# Designing a minibinder against a bacterial HPt domain-containing protein

The target was a bacterial HPt domain-containing protein, possibly just one domain of it: MAIYYSLENLREIAEGDEDFLKELANAFLEEIPIDLGSITEAIHNDNRELAYQFAHKMKPNIEMFGIDGLKEITIIEEWSKTSKNKATVLPNLENVLVTLNHVFDELREDFQL

The starting minibinder was: PSLEELARGFARRFLRLYAKKQAERMVDMSEEEREERLRHIERKLDKLEERFPGFEDAFPIFLEIFREELAELERKYGRKPN

The two are predicted to dock like this:
Amino acid sequence: MAIYYSLENLREIAEGDEDFLKELANAFLEEIPIDLGSITEAIHNDNRELAYQFAHKMKPNIEMFGIDGLKEITIIEEWSKTSKNKATVLPNLENVLVTLNHVFDELREDFQL
Amino acid sequence: PSLEELARGFARRFLRLYAKKQAERMVDMSEEEREERLRHIERKLDKLEERFPGFEDAFPIFLEIFREELAELERKYGRKPN
């Protein structure tokens, strides 16, 4: 039923263990909303080091859960290493925000969290 | 701001949960079965490490946690009356 995430990358290693998949979804829901808030604040405050750290931290979750946002978060990560104005990545941040909020809703529904 | 991502991030939680589940599955296996299973797990975690950032040293980290969990379970089973 999920539109914004996929468990394809996780199913081979989980080997049908639905409790394990639920624990991973719970970990995502505990960590990623906080990381999303942190990277948002870092970008608005032009804190390049923190923006890099949170973008880098979020990438394994985004990729492992098959979320369409890896390109966007990678652009933010790369921007943090430049002198470009933060305005150049505000659209990318907005796309990540919208996508991840959909993922949160779907995970909560799908795993009864 | 050192990279403590493995300690606090998804990769660390993943490896801890996975190691605990594998120890539970393997506590009743023979040494030969365990060795074969660990080689299988190593191959899976090596693929994970190659594909996903944040999973550096996945198998060594898994193995450390796995050994701790397995030892605890073996003490638990060793206390059963026969």
């Amino acid at each position: 039923m999920a539109i914004y995430y996929s468990l394809e990358n996780l199913r081979e290693i989980a080997e049908g263990d639905e409790d394990f998949l639920k624990e991973l979804a719970n970990a995502f829901l505990e960590e990623i909303p906080i990381d999303l808030g942190s990277i948002t604040e870092a970008i608005h405050n032009d804190n390049r080091e923190l923006a890099y750290q949170f973008a880098h931290k979020m990438k394994p979750n985004i990729e492992m859960f098959g979320i369409d946002g890896l390109k966007e978060i990678t652009i933010i990560e790369e921007w943090s290493k430049t002198s470009k104005n933060k305005a150049t990545v505000l659209p990318n941040l907005e796309n990540v925000l919208v996508t991840l909020n959909h993922v949160f809703d779907e995970l909560r529904e799908d795993f009864q969290l | 701001p050192s990279l403590e991502e493995l300690a606090r991030g998804f990769a660390r939680r993943f490896l801890r949960l996975y190691a605990k589940k594998q120890a539970e599955r393997m506590v009743d296996m023979s040494e030969e079965e365990r060795e074969e299973r660990l080689r299988h797990i190593e191959r899976k975690l090596d693929k994970l490490e190659e594909r996903f950032p944040g999973f550096e040293d996945a198998f060594p980290i898994f193995l450390e946690i796995f050994r701790e969990e397995l030892a605890e379970l073996e003490r638990k089973y060793g206390r059963k009356p026969n």

Every structure and outcome here was computed, so better and worse refer to predictions, not measured affinities.

1. R8Y made no real difference in the prediction. Neither Arg8 nor its tyrosine replacement, in the binder's first helix, held a steady contact with the target, which probably explains why trading a charge for a ring mattered so little. The starting design remained the parent sequence.

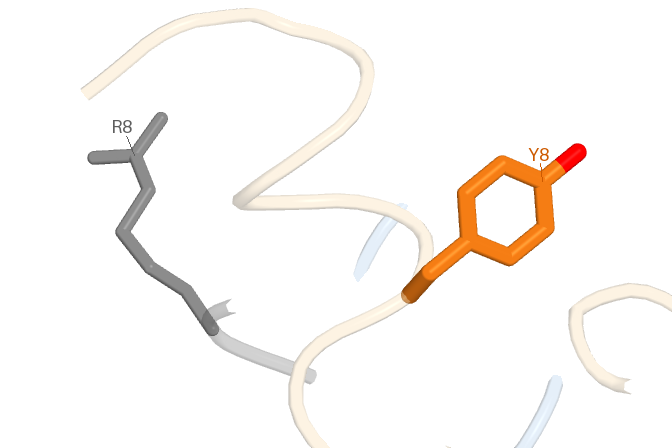
R8Y, with the old binder laid onto the new pose, the old side chain gray and the new one orange; target residues, blue in these close-ups, are too distant to appear. Only one of the repeated predictions is pictured each time, with dashes for its possible hydrogen bonds; the text follows the consensus of the predictions, so the two can differ.

2. F52Y came out ahead in the prediction. Phe52, in a binder loop, had rested against the target's Asn9, Glu63 and Met64, and tyrosine kept Glu63 and Met64. Elsewhere, binder His40 gained a hydrogen bond to target Glu15 and Lys44 settled against that glutamate, while binder Leu48 lost its packing with Met64. A hydroxyl-tipped ring may suit a spot where an acid adjoins a methionine. This mutant became the parent sequence.

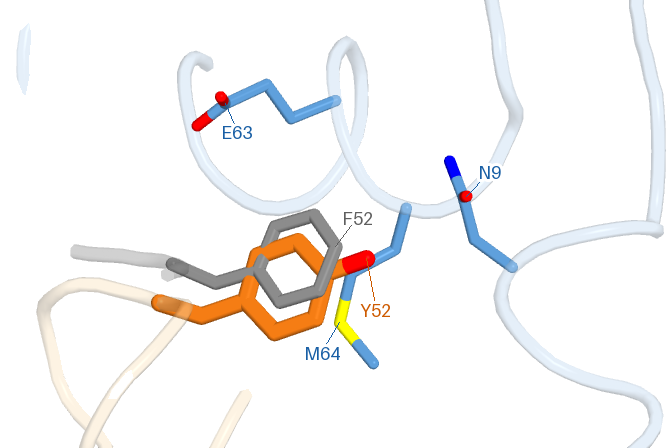
F52Y beside the target's Asn9, Glu63 and Met64.

3. F10L+K21A was predicted to bind far worse. In the first helix, Phe10 had nestled against the target's Asn61, Met64 and Phe65; leucine kept these and added Leu24 and Ala27. Ala21 gave up the lysine's salt bridges to target Asp19 and Glu23 and its contact with Phe20. Losing either the ring or the charge could have been costly, and this mutant alone could not separate them. The pair was dropped.

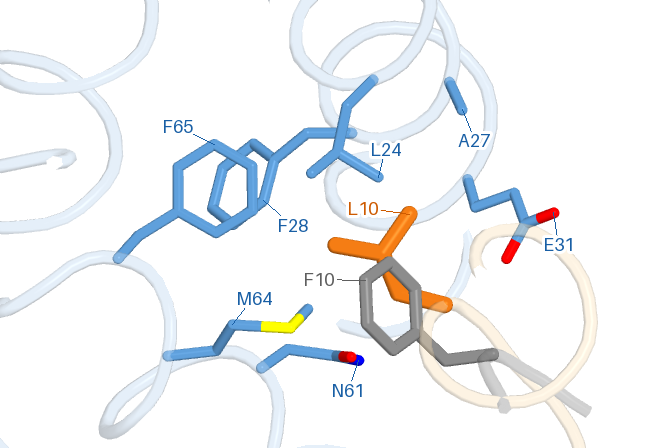
F10L among the target's Leu24, Ala27, Phe28, Glu31, Asn61, Met64 and Phe65.

4. With F55M, computed binding went down. The binder's loop residue Phe55 had leaned on target Met64, which methionine only grazed. A broad, rigid ring probably covers that side chain better than a flexible chain does. Binder Phe10 picked up target Ala27, but that did not compensate, and Phe55 stayed.

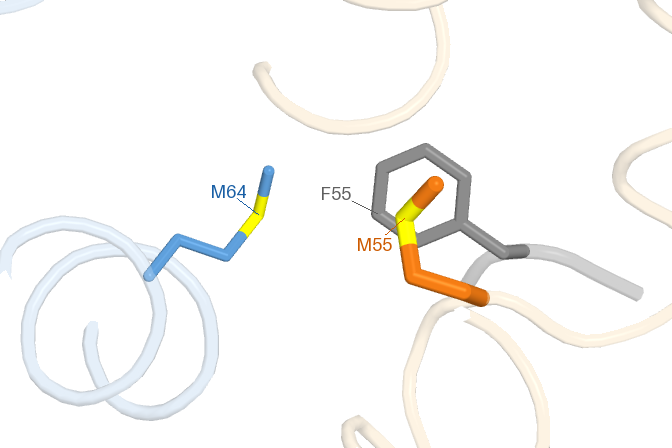
F55M next to the target's Met64.

5. P1L left predicted binding about where it was. The backbone of the binder's N-terminal proline had made a hydrogen bond to target Gln53, whereas leucine had no lasting contact. That bond apparently contributed little, and the parent sequence was unchanged.

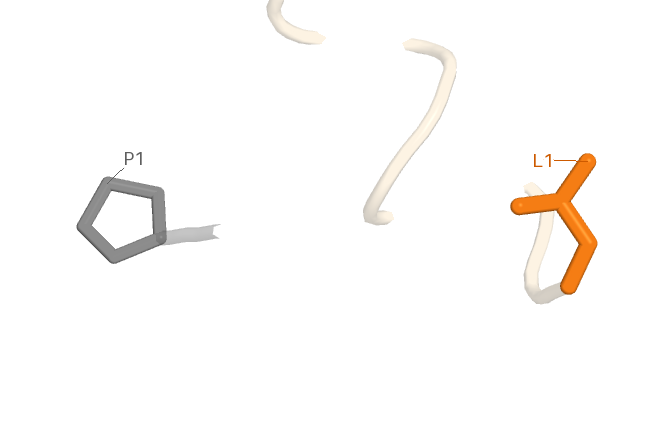
P1L, with the old binder laid onto the new pose and no target residue near enough to draw.

6. L6M+K21A was predicted to bind better. In the first helix, Leu6 had touched the target's Gln53 and Lys57, and the longer, more flexible methionine also reached Phe54. Ala21 again lost the salt bridges to target Asp19 and Glu23, and only brushed Asp17. Methionine against an aromatic ring is a plausible source of the gain, though neither substitution was tested alone. The result also suggested that F10L had been the main problem in mutant 3. Both L6M and K21A entered the parent sequence.

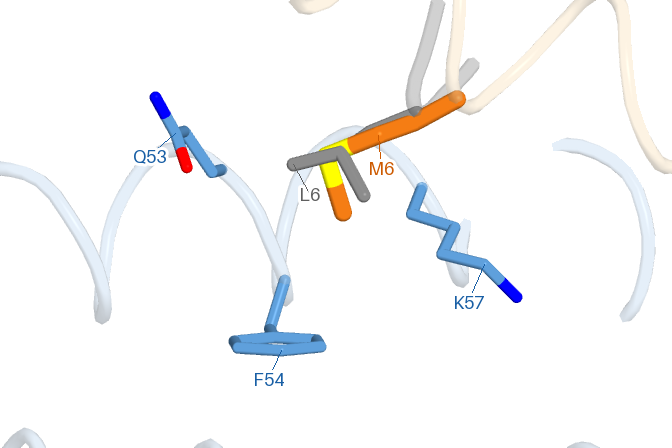
L6M with the target's Gln53, Phe54 and Lys57.

7. R37N+R51Q came out behind in the prediction. In the binder's second helix, Arg37 had formed a salt bridge with target Glu15, while Arg51 had paired with Glu63 and hydrogen-bonded to Asn9. Of these interactions, the shorter, neutral replacements left only a faint touch between Gln51 and Glu63. The lost charge pairing probably mattered, although each position's share was unclear. Both arginines were retained.

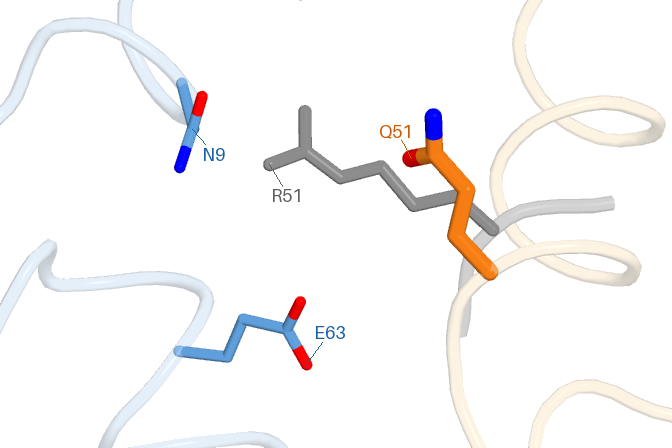
R51Q near the target's Asn9 and Glu63.

8. P1G was expected neither to help nor to hurt. In this parent sequence the binder's terminal proline only skimmed target Gln53, so little was lost when glycine made no steady contact. The substitution was not carried forward.

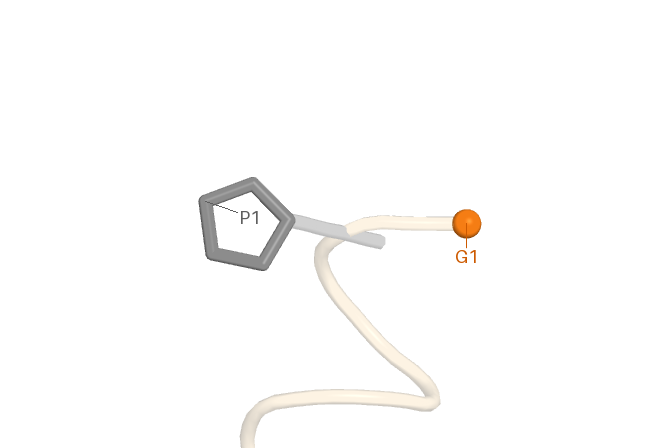
P1G, with the old binder superimposed on the new pose and no target residue within drawing range.

9. F14I+Y52L sent computed binding sharply down. Phe14, in the first helix, had spanned the target's Ile13, Phe20, Leu24 and Met64, but isoleucine reached only Leu24 and Met64. In the loop, Leu52 kept the tyrosine's neighbors and added target Asn9. Binder Phe10 gained packing, yet the links from binder His40 to Glu15 and from Arg51 to Glu63 disappeared. Smaller aliphatic side chains may have filled this surface less well than the rings, but neither could be blamed individually. The mutant was discarded.

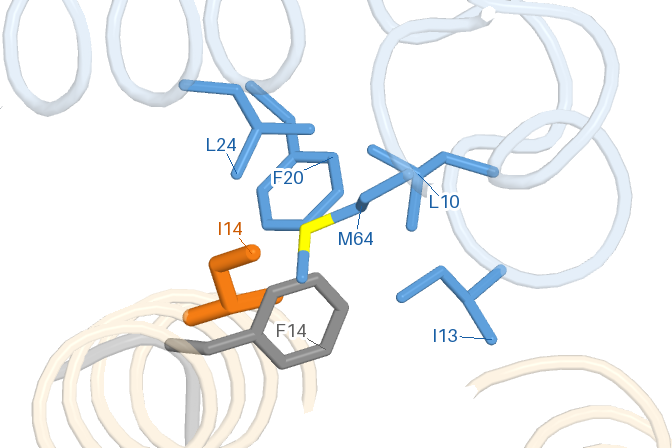
F14I amid the target's Leu10, Ile13, Phe20, Leu24 and Met64.

10. R13V+Y18W was expected to hurt binding. Arg13, in the first helix, had lain against target Ala27 and formed salt bridges with Glu30 and Glu31, whereas valine scarcely reached Ala27 and Glu31. Further along the helix, Trp18 met the same target residues as the tyrosine, Ile13 and Phe20. The missing salt bridges were the more visible loss, though the bulkier ring might also have had a cost. Neither substitution was kept.

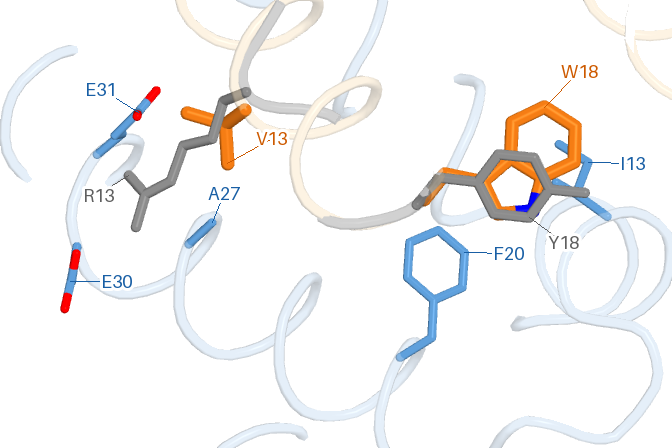
R13V+Y18W with the target's Ile13, Phe20, Ala27, Glu30 and Glu31.

11. P1M finished roughly level with the parent sequence in the prediction. Like proline, methionine made only glancing contact with target Gln53. Together with the leucine and glycine results, this suggested that the binder's first residue had little to do at the interface. Proline stayed.

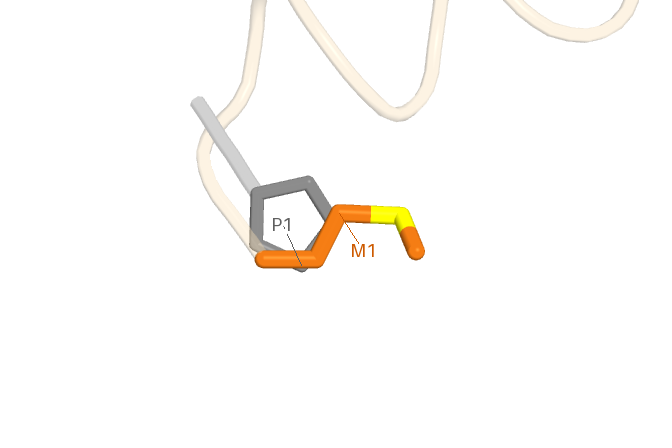
P1M, with no target residue close enough to show.

12. R13L was predicted to bind worse. Leucine preserved the first helix's contact with target Ala27 but could not pair with Glu30 or Glu31, and binder Arg51 also lost its salt bridge to target Glu63. With position 13 changed on its own, the result implied that hydrophobic contact was no replacement for a positive charge beside these glutamates. The parent sequence kept Arg13.

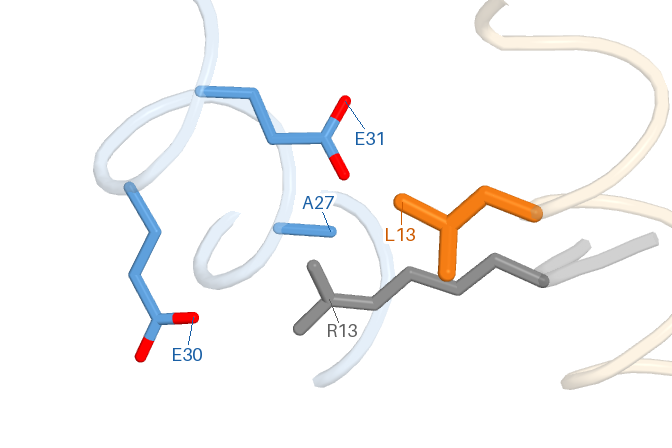
R13L facing the target's Ala27, Glu30 and Glu31.

13. Computed binding held about steady with L3Q. Leu3, early in the first helix, had sat against the target's Tyr52, Gln53 and His56, and glutamine still met Tyr52 and His56. This fairly polar patch seemed to accept either side chain, and the substitution was not adopted.

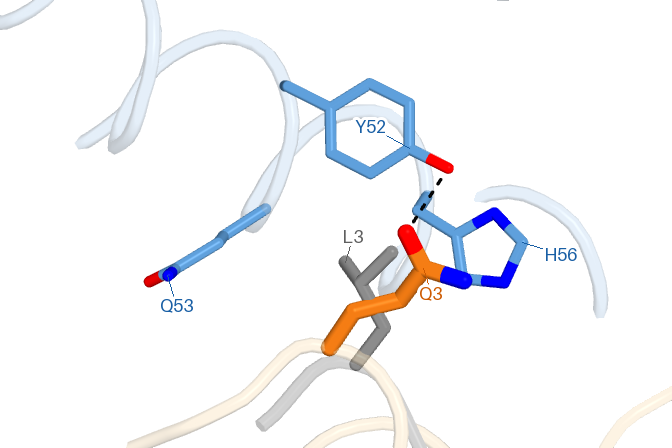
L3Q alongside the target's Tyr52, Gln53 and His56.

14. R51G fell behind in the prediction. Removing this second-helix side chain erased the hydrogen bond to target Asn9 and the salt bridge to Glu63, and binder Pro53 came away from target Pro60. Glycine may also have loosened the helix. As mutant 7 had hinted, Arg51 appeared to matter in its own right, and it was retained.

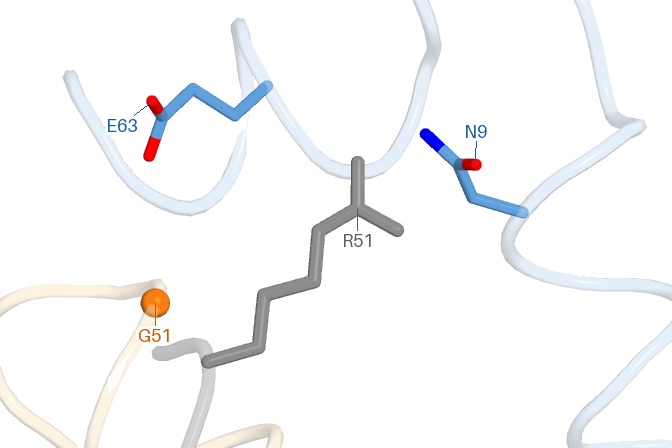
R51G with the target's Asn9 and Glu63.

15. L48K was expected to hurt binding badly. Leu48, in the second helix, had only lightly touched the target's Ile13 and Met64. Lysine made fuller contact with them, and binder Pro53 gained target His56, so lost contacts did not explain the drop. A likely cause was the cost of burying a charge among hydrophobic side chains without an acidic partner. Leu48 stayed.

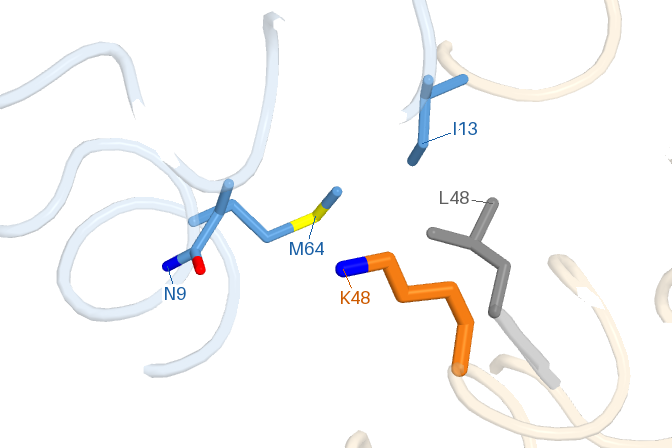
L48K near the target's Asn9, Ile13 and Met64.

16. With K44I, computed binding went up by a large margin. Lys44, in the second helix, had formed a salt bridge with target Glu15 and a hydrogen bond to the backbone of Glu12. Isoleucine instead tucked against Ile13, Ala14, Glu15, Asp17 and Phe20, and the binder shifted on the target. Binder Phe10 gained target Leu24, Ala27 and Phe28, while binder Phe14 let go of Ile13 and Met64, and binder Leu17 left Phe20. A branched hydrophobic side chain probably suited Ile13 and Phe20 better, though the gain may have come from the whole rearrangement. The substitution was kept.

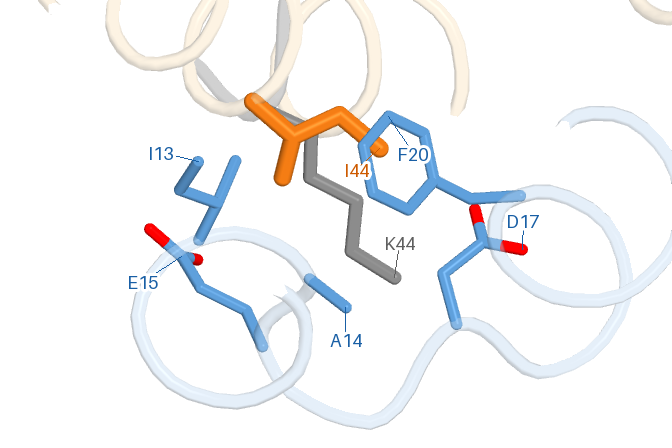
K44I, with the old binder laid onto the new pose, among the target's Ile13, Ala14, Glu15, Asp17 and Phe20.

The best design overall carried L6M+K21A+K44I+F52Y. It was predicted to bind far better than the starting design, with a confidently modelled interface. Its sequence was: PSLEEMARGFARRFLRLYAKAQAERMVDMSEEEREERLRHIERILDKLEERYPGFEDAFPIFLEIFREELAELERKYGRKPN

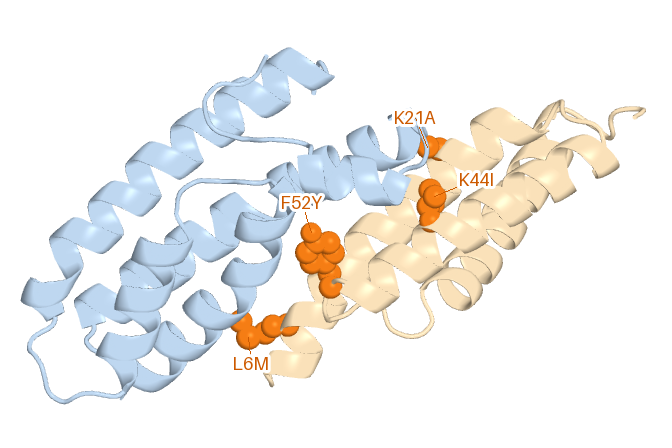
The final complex, with the target pale blue, the binder pale orange and the side chains that differ from the start as orange spheres.

For this target, the predictions favored a hydrophobic center with positive charges around it. In the final model, binder Phe10 and Phe14 together covered the target's Phe20, Leu24, Phe28 and Met64, and the loop's Tyr52 and Phe55 also met Met64, with the tyrosine hydrogen-bonding to Glu63. Aromatic rings were preferred at these positions, although 10 and 14 were changed only in paired substitutions. Binder positions 44 and 48 favored aliphatic side chains against target Ile13 and Phe20. Methionine at position 6, which arrived together with Ala21, reached target Phe54.

Around that center, the predictions favored binder Arg13 for the target's Glu30 and Glu31, and Arg51 for Asn9 and Glu63. Binder positions 1, 3 and 8 tolerated the substitutions tried. The changes to avoid, according to the predictions, were replacing the central rings with aliphatic side chains, removing the charge at 13 or 51, and placing lysine at 44 or 48, even where it could form a salt bridge.